User: The target is a YokE-like PH domain-containing protein from Bacillaceae.

Target sequence: MRTVEKWRNSLLSPCEHIIDEITATFEVKENFGITYKFGNMIATNKRLILYTKFPLFGLRETTVYHYEEIIRIDVVKSLFSFHNGVSVAVKLVNKGNTKLFLETIKLFSNHAPGIRNFQQSDRDVL

Starting minibinder: MSKEELREFARELMAQVEREFREGLNEEDPEDRRRYRRVSKILYRIMKSPRKRQMVLETVDDEELKKELSPFFLRFLVMFAEIVREDEEAEQ

Here is the predicted structure of the unmutated complex.
């Protein structure tokens, strides 16, 4: 859901806005094992933000992924990988469209965050 | 489903979670991160099963069964049940 919430807006930097969002279960593979995270992945004009709720920790957690660090996007498997060996798969989707979300990530990963020239944008100057 | 089946589900899940979890898990501790990973796999298996999702919801709504659960596990289960409810709303 792209509904504005105060905590989500507090995560954003100036001139950063939400492009797309999915609510799902995420399978995060790392060198030391696999973790299943439940929450939201938010695509902004600057980065990906994985916001998760950890029942045992009792706290919400944010993880930032940078578009320029993604080395592979597999829309069919709903998976994206980073050159540090981490991969994230979208599993049980609660809200949103995974295909459209991954196509958005693909677009932004093919163009570094600098494709939006702040000097040229009259709406983003302030 | 029967009350006995629900009680057995809740008892088994409580044992699994409490085997891994200690109060005050530290995200910076590698062993606690391993415990979280194992618990997250248990939760994922529940999320994949409509029947088990329903058992979670029925457990948190059963005032008598909740008396049999440790306070720690009940707090955990209430939080997880909120995630389960969000999933059901999306399926509508």

All structures and binding effects discussed here are computed predictions, not measurements.

With the starting design as the template, how does Y44L in binder helix 2 fare?

Model: It ranks far lower. Binder Y44 lies against target T25, Y36, K91 and L92, whereas the leucine mutant cannot be placed reliably on the target. Leucine is hydrophobic but shorter and not flat, so it probably cannot cover the same patch.

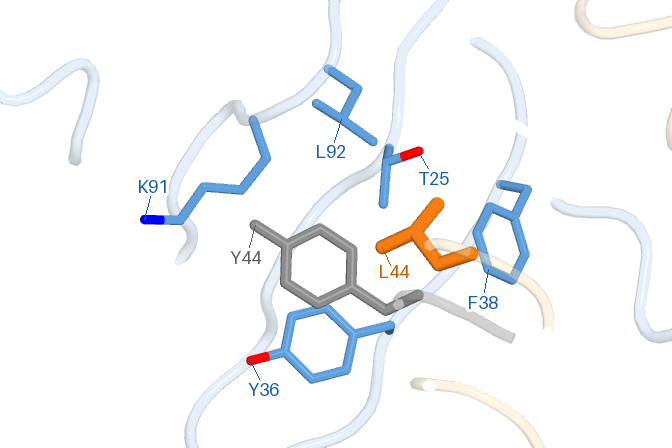
Y44L overlaid on the template near target T25, Y36, F38, K91 and L92, with the old side chain gray, the new one orange and target residues blue. Here and below, any dashes link polar atoms that lie close in one sampled model; the text goes by what most predictions agree on, which may be fewer bonds.

User: What about Y44I?

Model: Predicted binding is greatly reduced, and no dependable complex emerges. Isoleucine branches close to the backbone and may lack the reach to span target T25, Y36, K91 and L92 as tyrosine does.

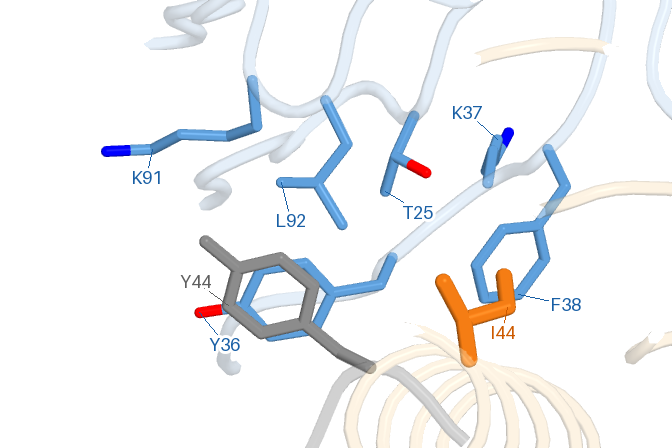
Y44I overlaid on the template, with target T25, Y36, K37, F38, K91 and L92.

User: Further along helix 2, what does M47K do?

Model: This mutant ranks much worse. Binder M47 rests on target F38, and with lysine there the binding arrangement becomes uncertain. Both side chains are long and flexible, so the likely problem is a charge brought against a nonpolar surface.

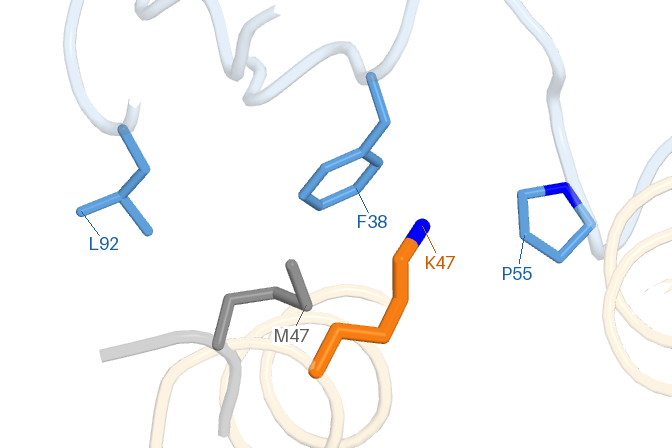
M47K superimposed on the template beside target F38, P55 and L92.

User: And Y44A?

Model: It ranks far below the template. Alanine removes the ring that meets target T25, Y36, K91 and L92, and the binder has no well-defined placement. Since alanine suits helices, lost packing is a likelier cause than a weakened helix.

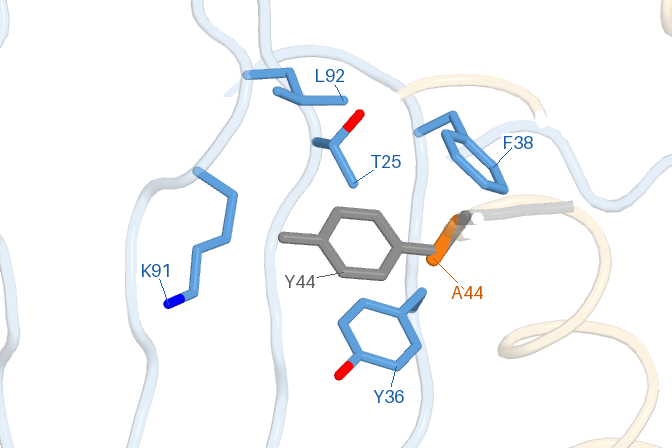
Y44A overlaid on the template among target T25, Y36, F38, K91 and L92.

User: How does L43K, also in helix 2, compare?

Model: Predicted binding is sharply reduced. Binder L43, like M47, leans on target F38, and lysine again leaves no trustworthy model of the complex. Burying its charged tip would mean shedding water with little in return, which suggests this patch needs nonpolar partners.

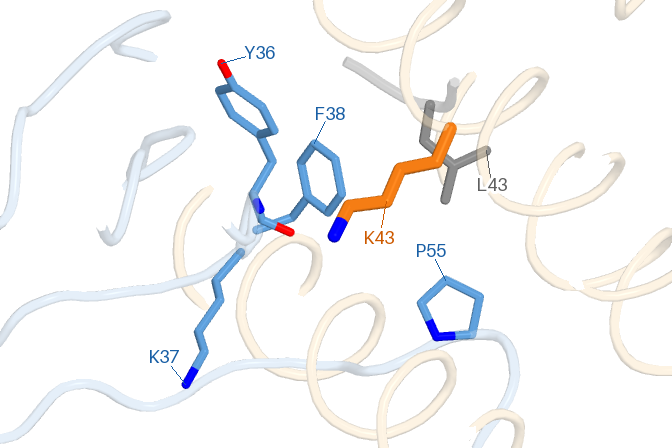
L43K superimposed on the template near target Y36, K37, F38 and P55.

User: The binder has its own Y36, in helix 2. What happens with Y36W?

Model: The mutant ranks far worse. Binder Y36 sits against target T35, F54 and F57, but tryptophan finds no consistent partner. The binder shifts, so that its F21 leaves target L56 and its E27 leaves target F57. The larger double ring probably does not fit the space tyrosine occupies.

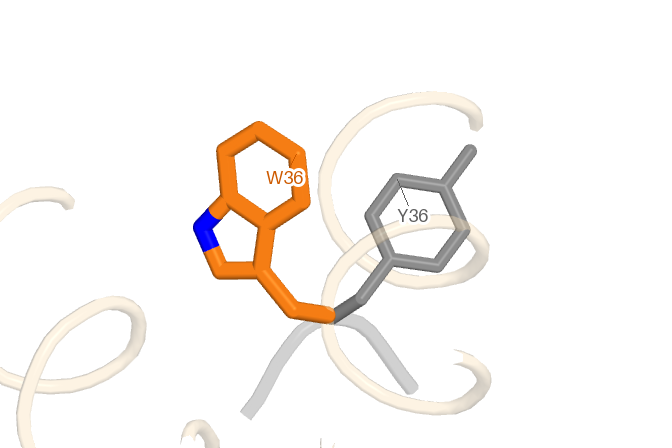
Y36W with the template binder overlaid on the mutant's position, and no target residue near enough to draw.

User: What about V39I, a turn along the same helix?

Model: It ranks much lower. Either side chain touches L56 in a target loop, yet the binder settles differently with isoleucine. The extra carbon may crowd a snug site, though the contacts alone do not explain so large a drop.

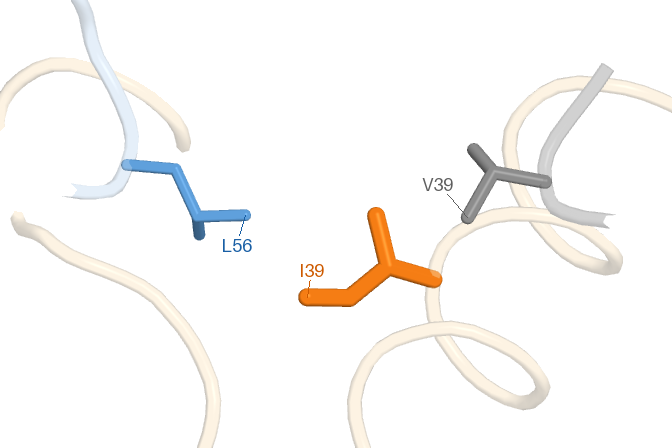
V39I beside target L56, with the template binder overlaid on the mutant's position.

User: How does Y44R do?

Model: Predicted binding is strongly reduced, with no reliable docking to replace the tyrosine's hold on target T25, Y36, K91 and L92. Arginine is long, so reach alone seems insufficient without the aromatic ring. Its charge may also sit poorly near target K91.

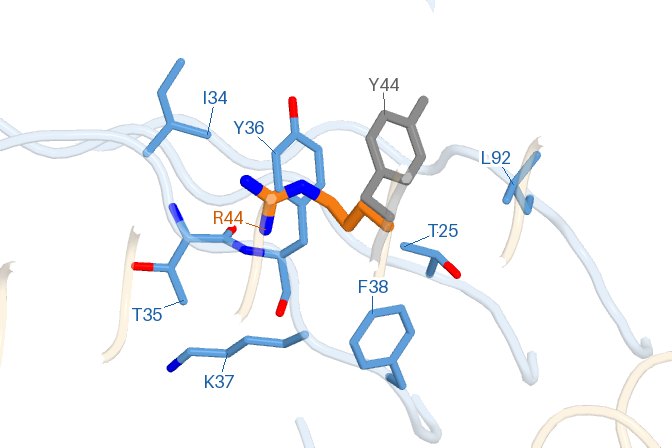
Y44R overlaid on the template, with target T25, I34, T35, Y36, K37, F38 and L92.

User: In binder helix 5, what is the effect of F76H?

Model: It ranks far worse. Binder F76 covers P55 and L56 in a target loop. With histidine the binder moves, the new ring only grazes target T25 and L92, and binder R37 loses its packing against target F32. A smaller, more polar ring is presumably a poor match for that hydrophobic loop.

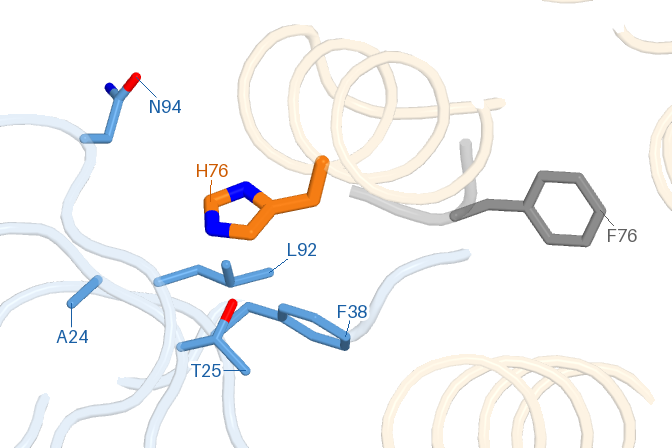
F76H near target A24, T25, F38, L92 and N94, with the template binder overlaid on the mutant's position.

User: And D87Y, further along helix 5?

Model: Predicted binding is improved, and this mutant becomes the template. Binder D87 touches target N94 and hydrogen-bonds to it. Tyrosine gives up that bond but lies against both L92 and N94 on the target strand. A longer side chain may reach this strand more comfortably than aspartate does.

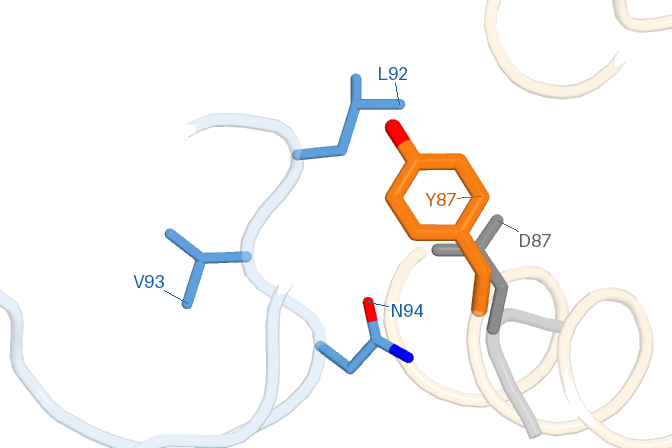
D87Y with target L92, V93 and N94.

User: On the D87Y template, what does K41I in helix 2 do?

Model: It ranks about the same, so K41 stays. The lysine contacts target I34 and Y36, while isoleucine keeps only Y36. Target F57 also exchanges partners, losing binder L25, E27 and Y36 and gaining F72. The positive charge at position 41 appears dispensable.

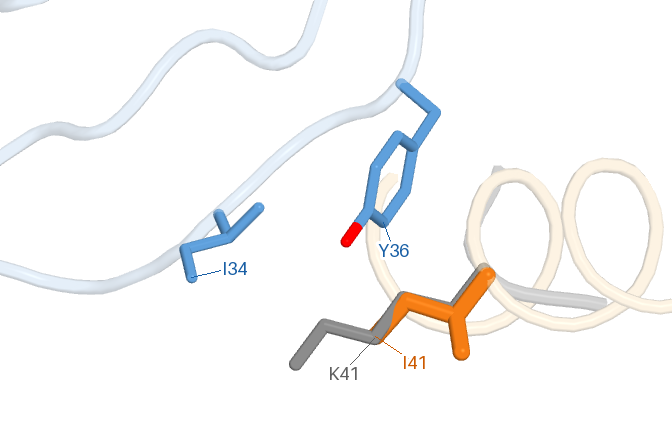
K41I next to target I34 and Y36.

User: What about S40V, right beside it?

Model: That mutant ranks much lower. Binder S40 nestles against target Y36 and hydrogen-bonds to its backbone. Valine keeps the contact but has no hydroxyl for the bond. Binder Y36 also loses target T35, and binder R37 loses target G33. Binder E27 no longer sits near the like-charged target E61, but any relief is evidently too small. The site seems to need a small side chain that can bond to the strand backbone.

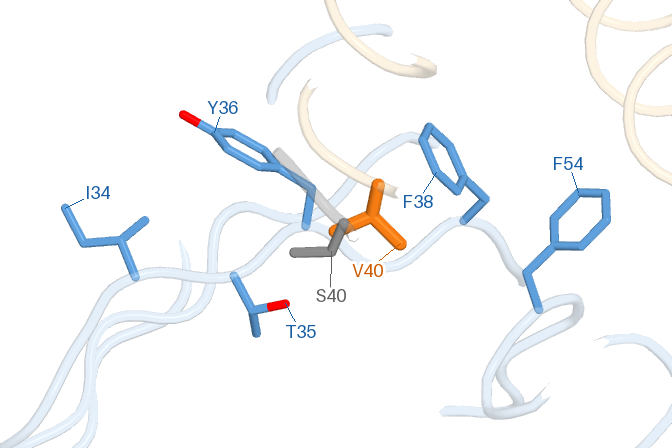
S40V among target I34, T35, Y36, F38 and F54.

User: How does E86S in helix 5 compare?

Model: Predicted binding is essentially unchanged, and the template keeps E86. The glutamate touches and hydrogen-bonds to target N94, which serine only brushes. Elsewhere, binder V39, F72 and M79 pick up target F54, F57 and G58, respectively, while binder E27 and Y36 lose target F57 and binder K41 loses target I34. These changes may cancel, or the bond may contribute little.

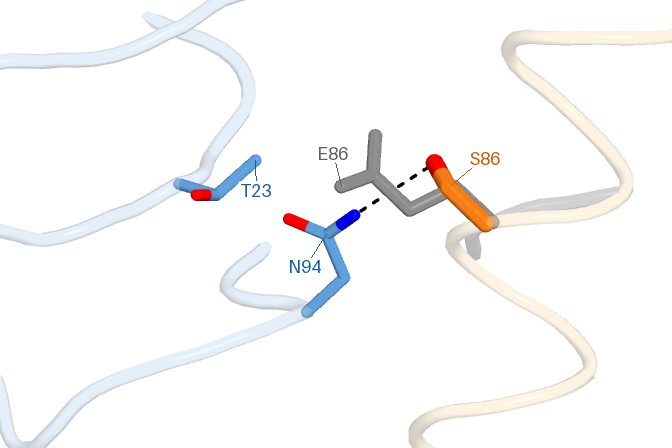
E86S with target T23 and N94.

User: Back in helix 2, what does Y44Q give?

Model: It ranks far lower, and the complex is no longer predicted with confidence. Glutamine can form hydrogen bonds but offers target T25, Y36, K91 and L92 no broad ring. Together with leucine, isoleucine, alanine and arginine, it points to a need for tyrosine's aromatic shape, although none of these mutations separates the ring's role from the hydroxyl's.

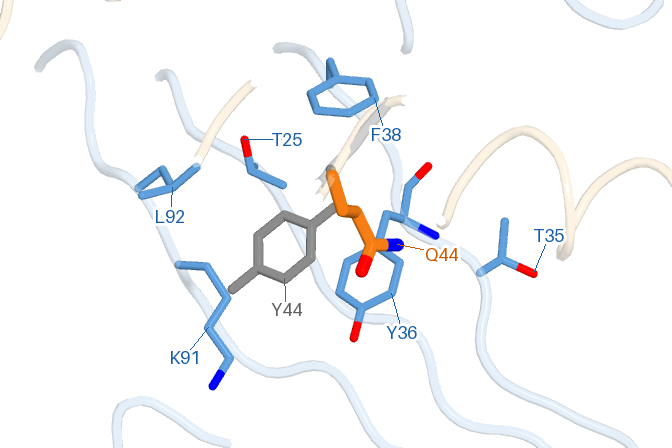
Y44Q overlaid on the template near target T25, T35, Y36, F38, K91 and L92.

User: What happens with Y87E?

Model: It ranks about level with the template, which retains Y87. Glutamate trades the packing against target L92 and N94 for a hydrogen bond to N94. Target F54 gains binder F76 and F80 but loses binder Y36, and binder M79 leaves target P55. Because glutamate roughly matches tyrosine while carrying aspartate's charge, length may matter more here than aromaticity or charge.

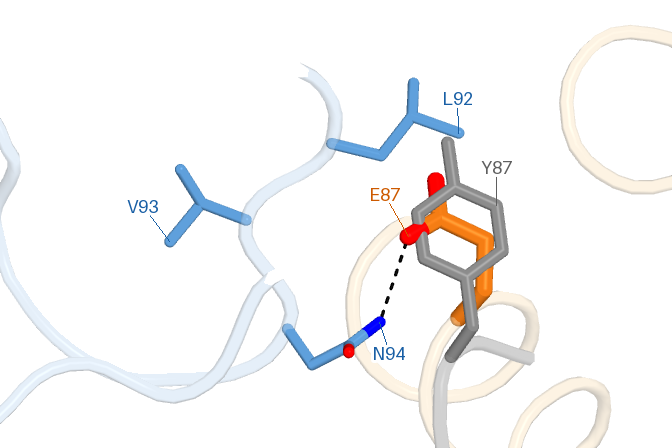
Y87E beside target L92, V93 and N94.

User: And E91Q, near the binder's C-terminus in helix 5?

Model: This mutant ranks higher and becomes the template. Binder E91 has no persistent target contact, and glutamine only skims target V93. Farther away, binder V39 and S40 gain contact with target F54, and binder F72 replaces E27 and Y36 against target F57. Removing a negative charge may help, but similar rearrangements occur in mutants with unchanged rank, so the contacts leave the cause open.

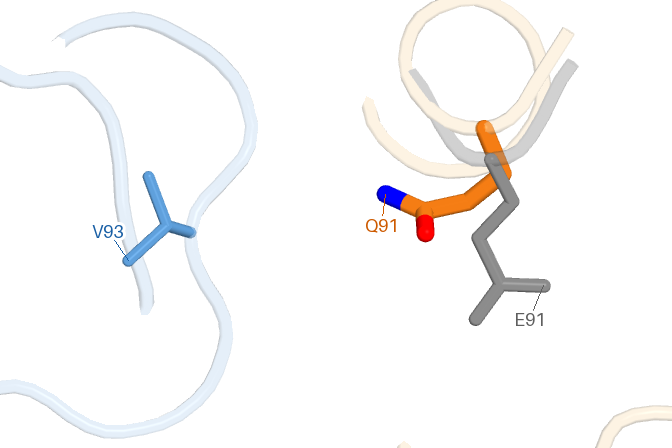
E91Q next to target V93.

User: Which design ranks best overall?

Model: D87Y+E91Q, which ranks far higher than the start and has a confidently predicted interface.

Its sequence is: MSKEELREFARELMAQVEREFREGLNEEDPEDRRRYRRVSKILYRIMKSPRKRQMVLETVDDEELKKELSPFFLRFLVMFAEIVREYEEAQQ

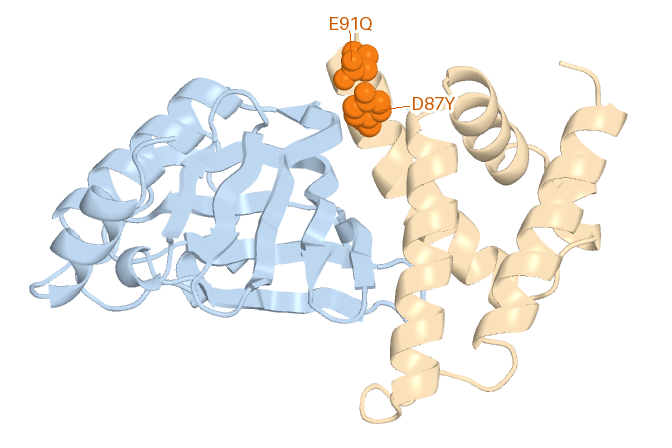
The whole D87Y+E91Q complex, with the target pale blue, the binder pale orange and the mutated side chains as orange spheres.

User: What does this target want from a binder?

Model: The predictions favor a closely fitted, largely hydrophobic face built from helices 2 and 5. In helix 2, they favor tyrosine at 44 across target T25, Y36, K91 and L92, and nonpolar L43 against target F38, F54 and P55. Binder Y36 lies on target T35 and F54 and, in the best design, hydrogen-bonds to target E61. Binder R37 and S40 add hydrogen bonds to the backbone of target F32 and Y36, respectively, though no mutant tests R37.

The target loop from P55 to F57 is met by hydrophobic side chains: binder F76, along with the untested F21, L25, F72, M79 and F80. Near target L92 to N94, the predictions prefer tyrosine or glutamate to the shorter aspartate at binder position 87, and glutamine to glutamate at 91. Positions 41 and 86 tolerate isoleucine and serine, respectively.

They disfavor replacing binder Y44 with a nonaromatic residue, putting lysine at 43 or 47, adding bulk at 36 or 39, exchanging S40 for valine, and placing histidine at 76.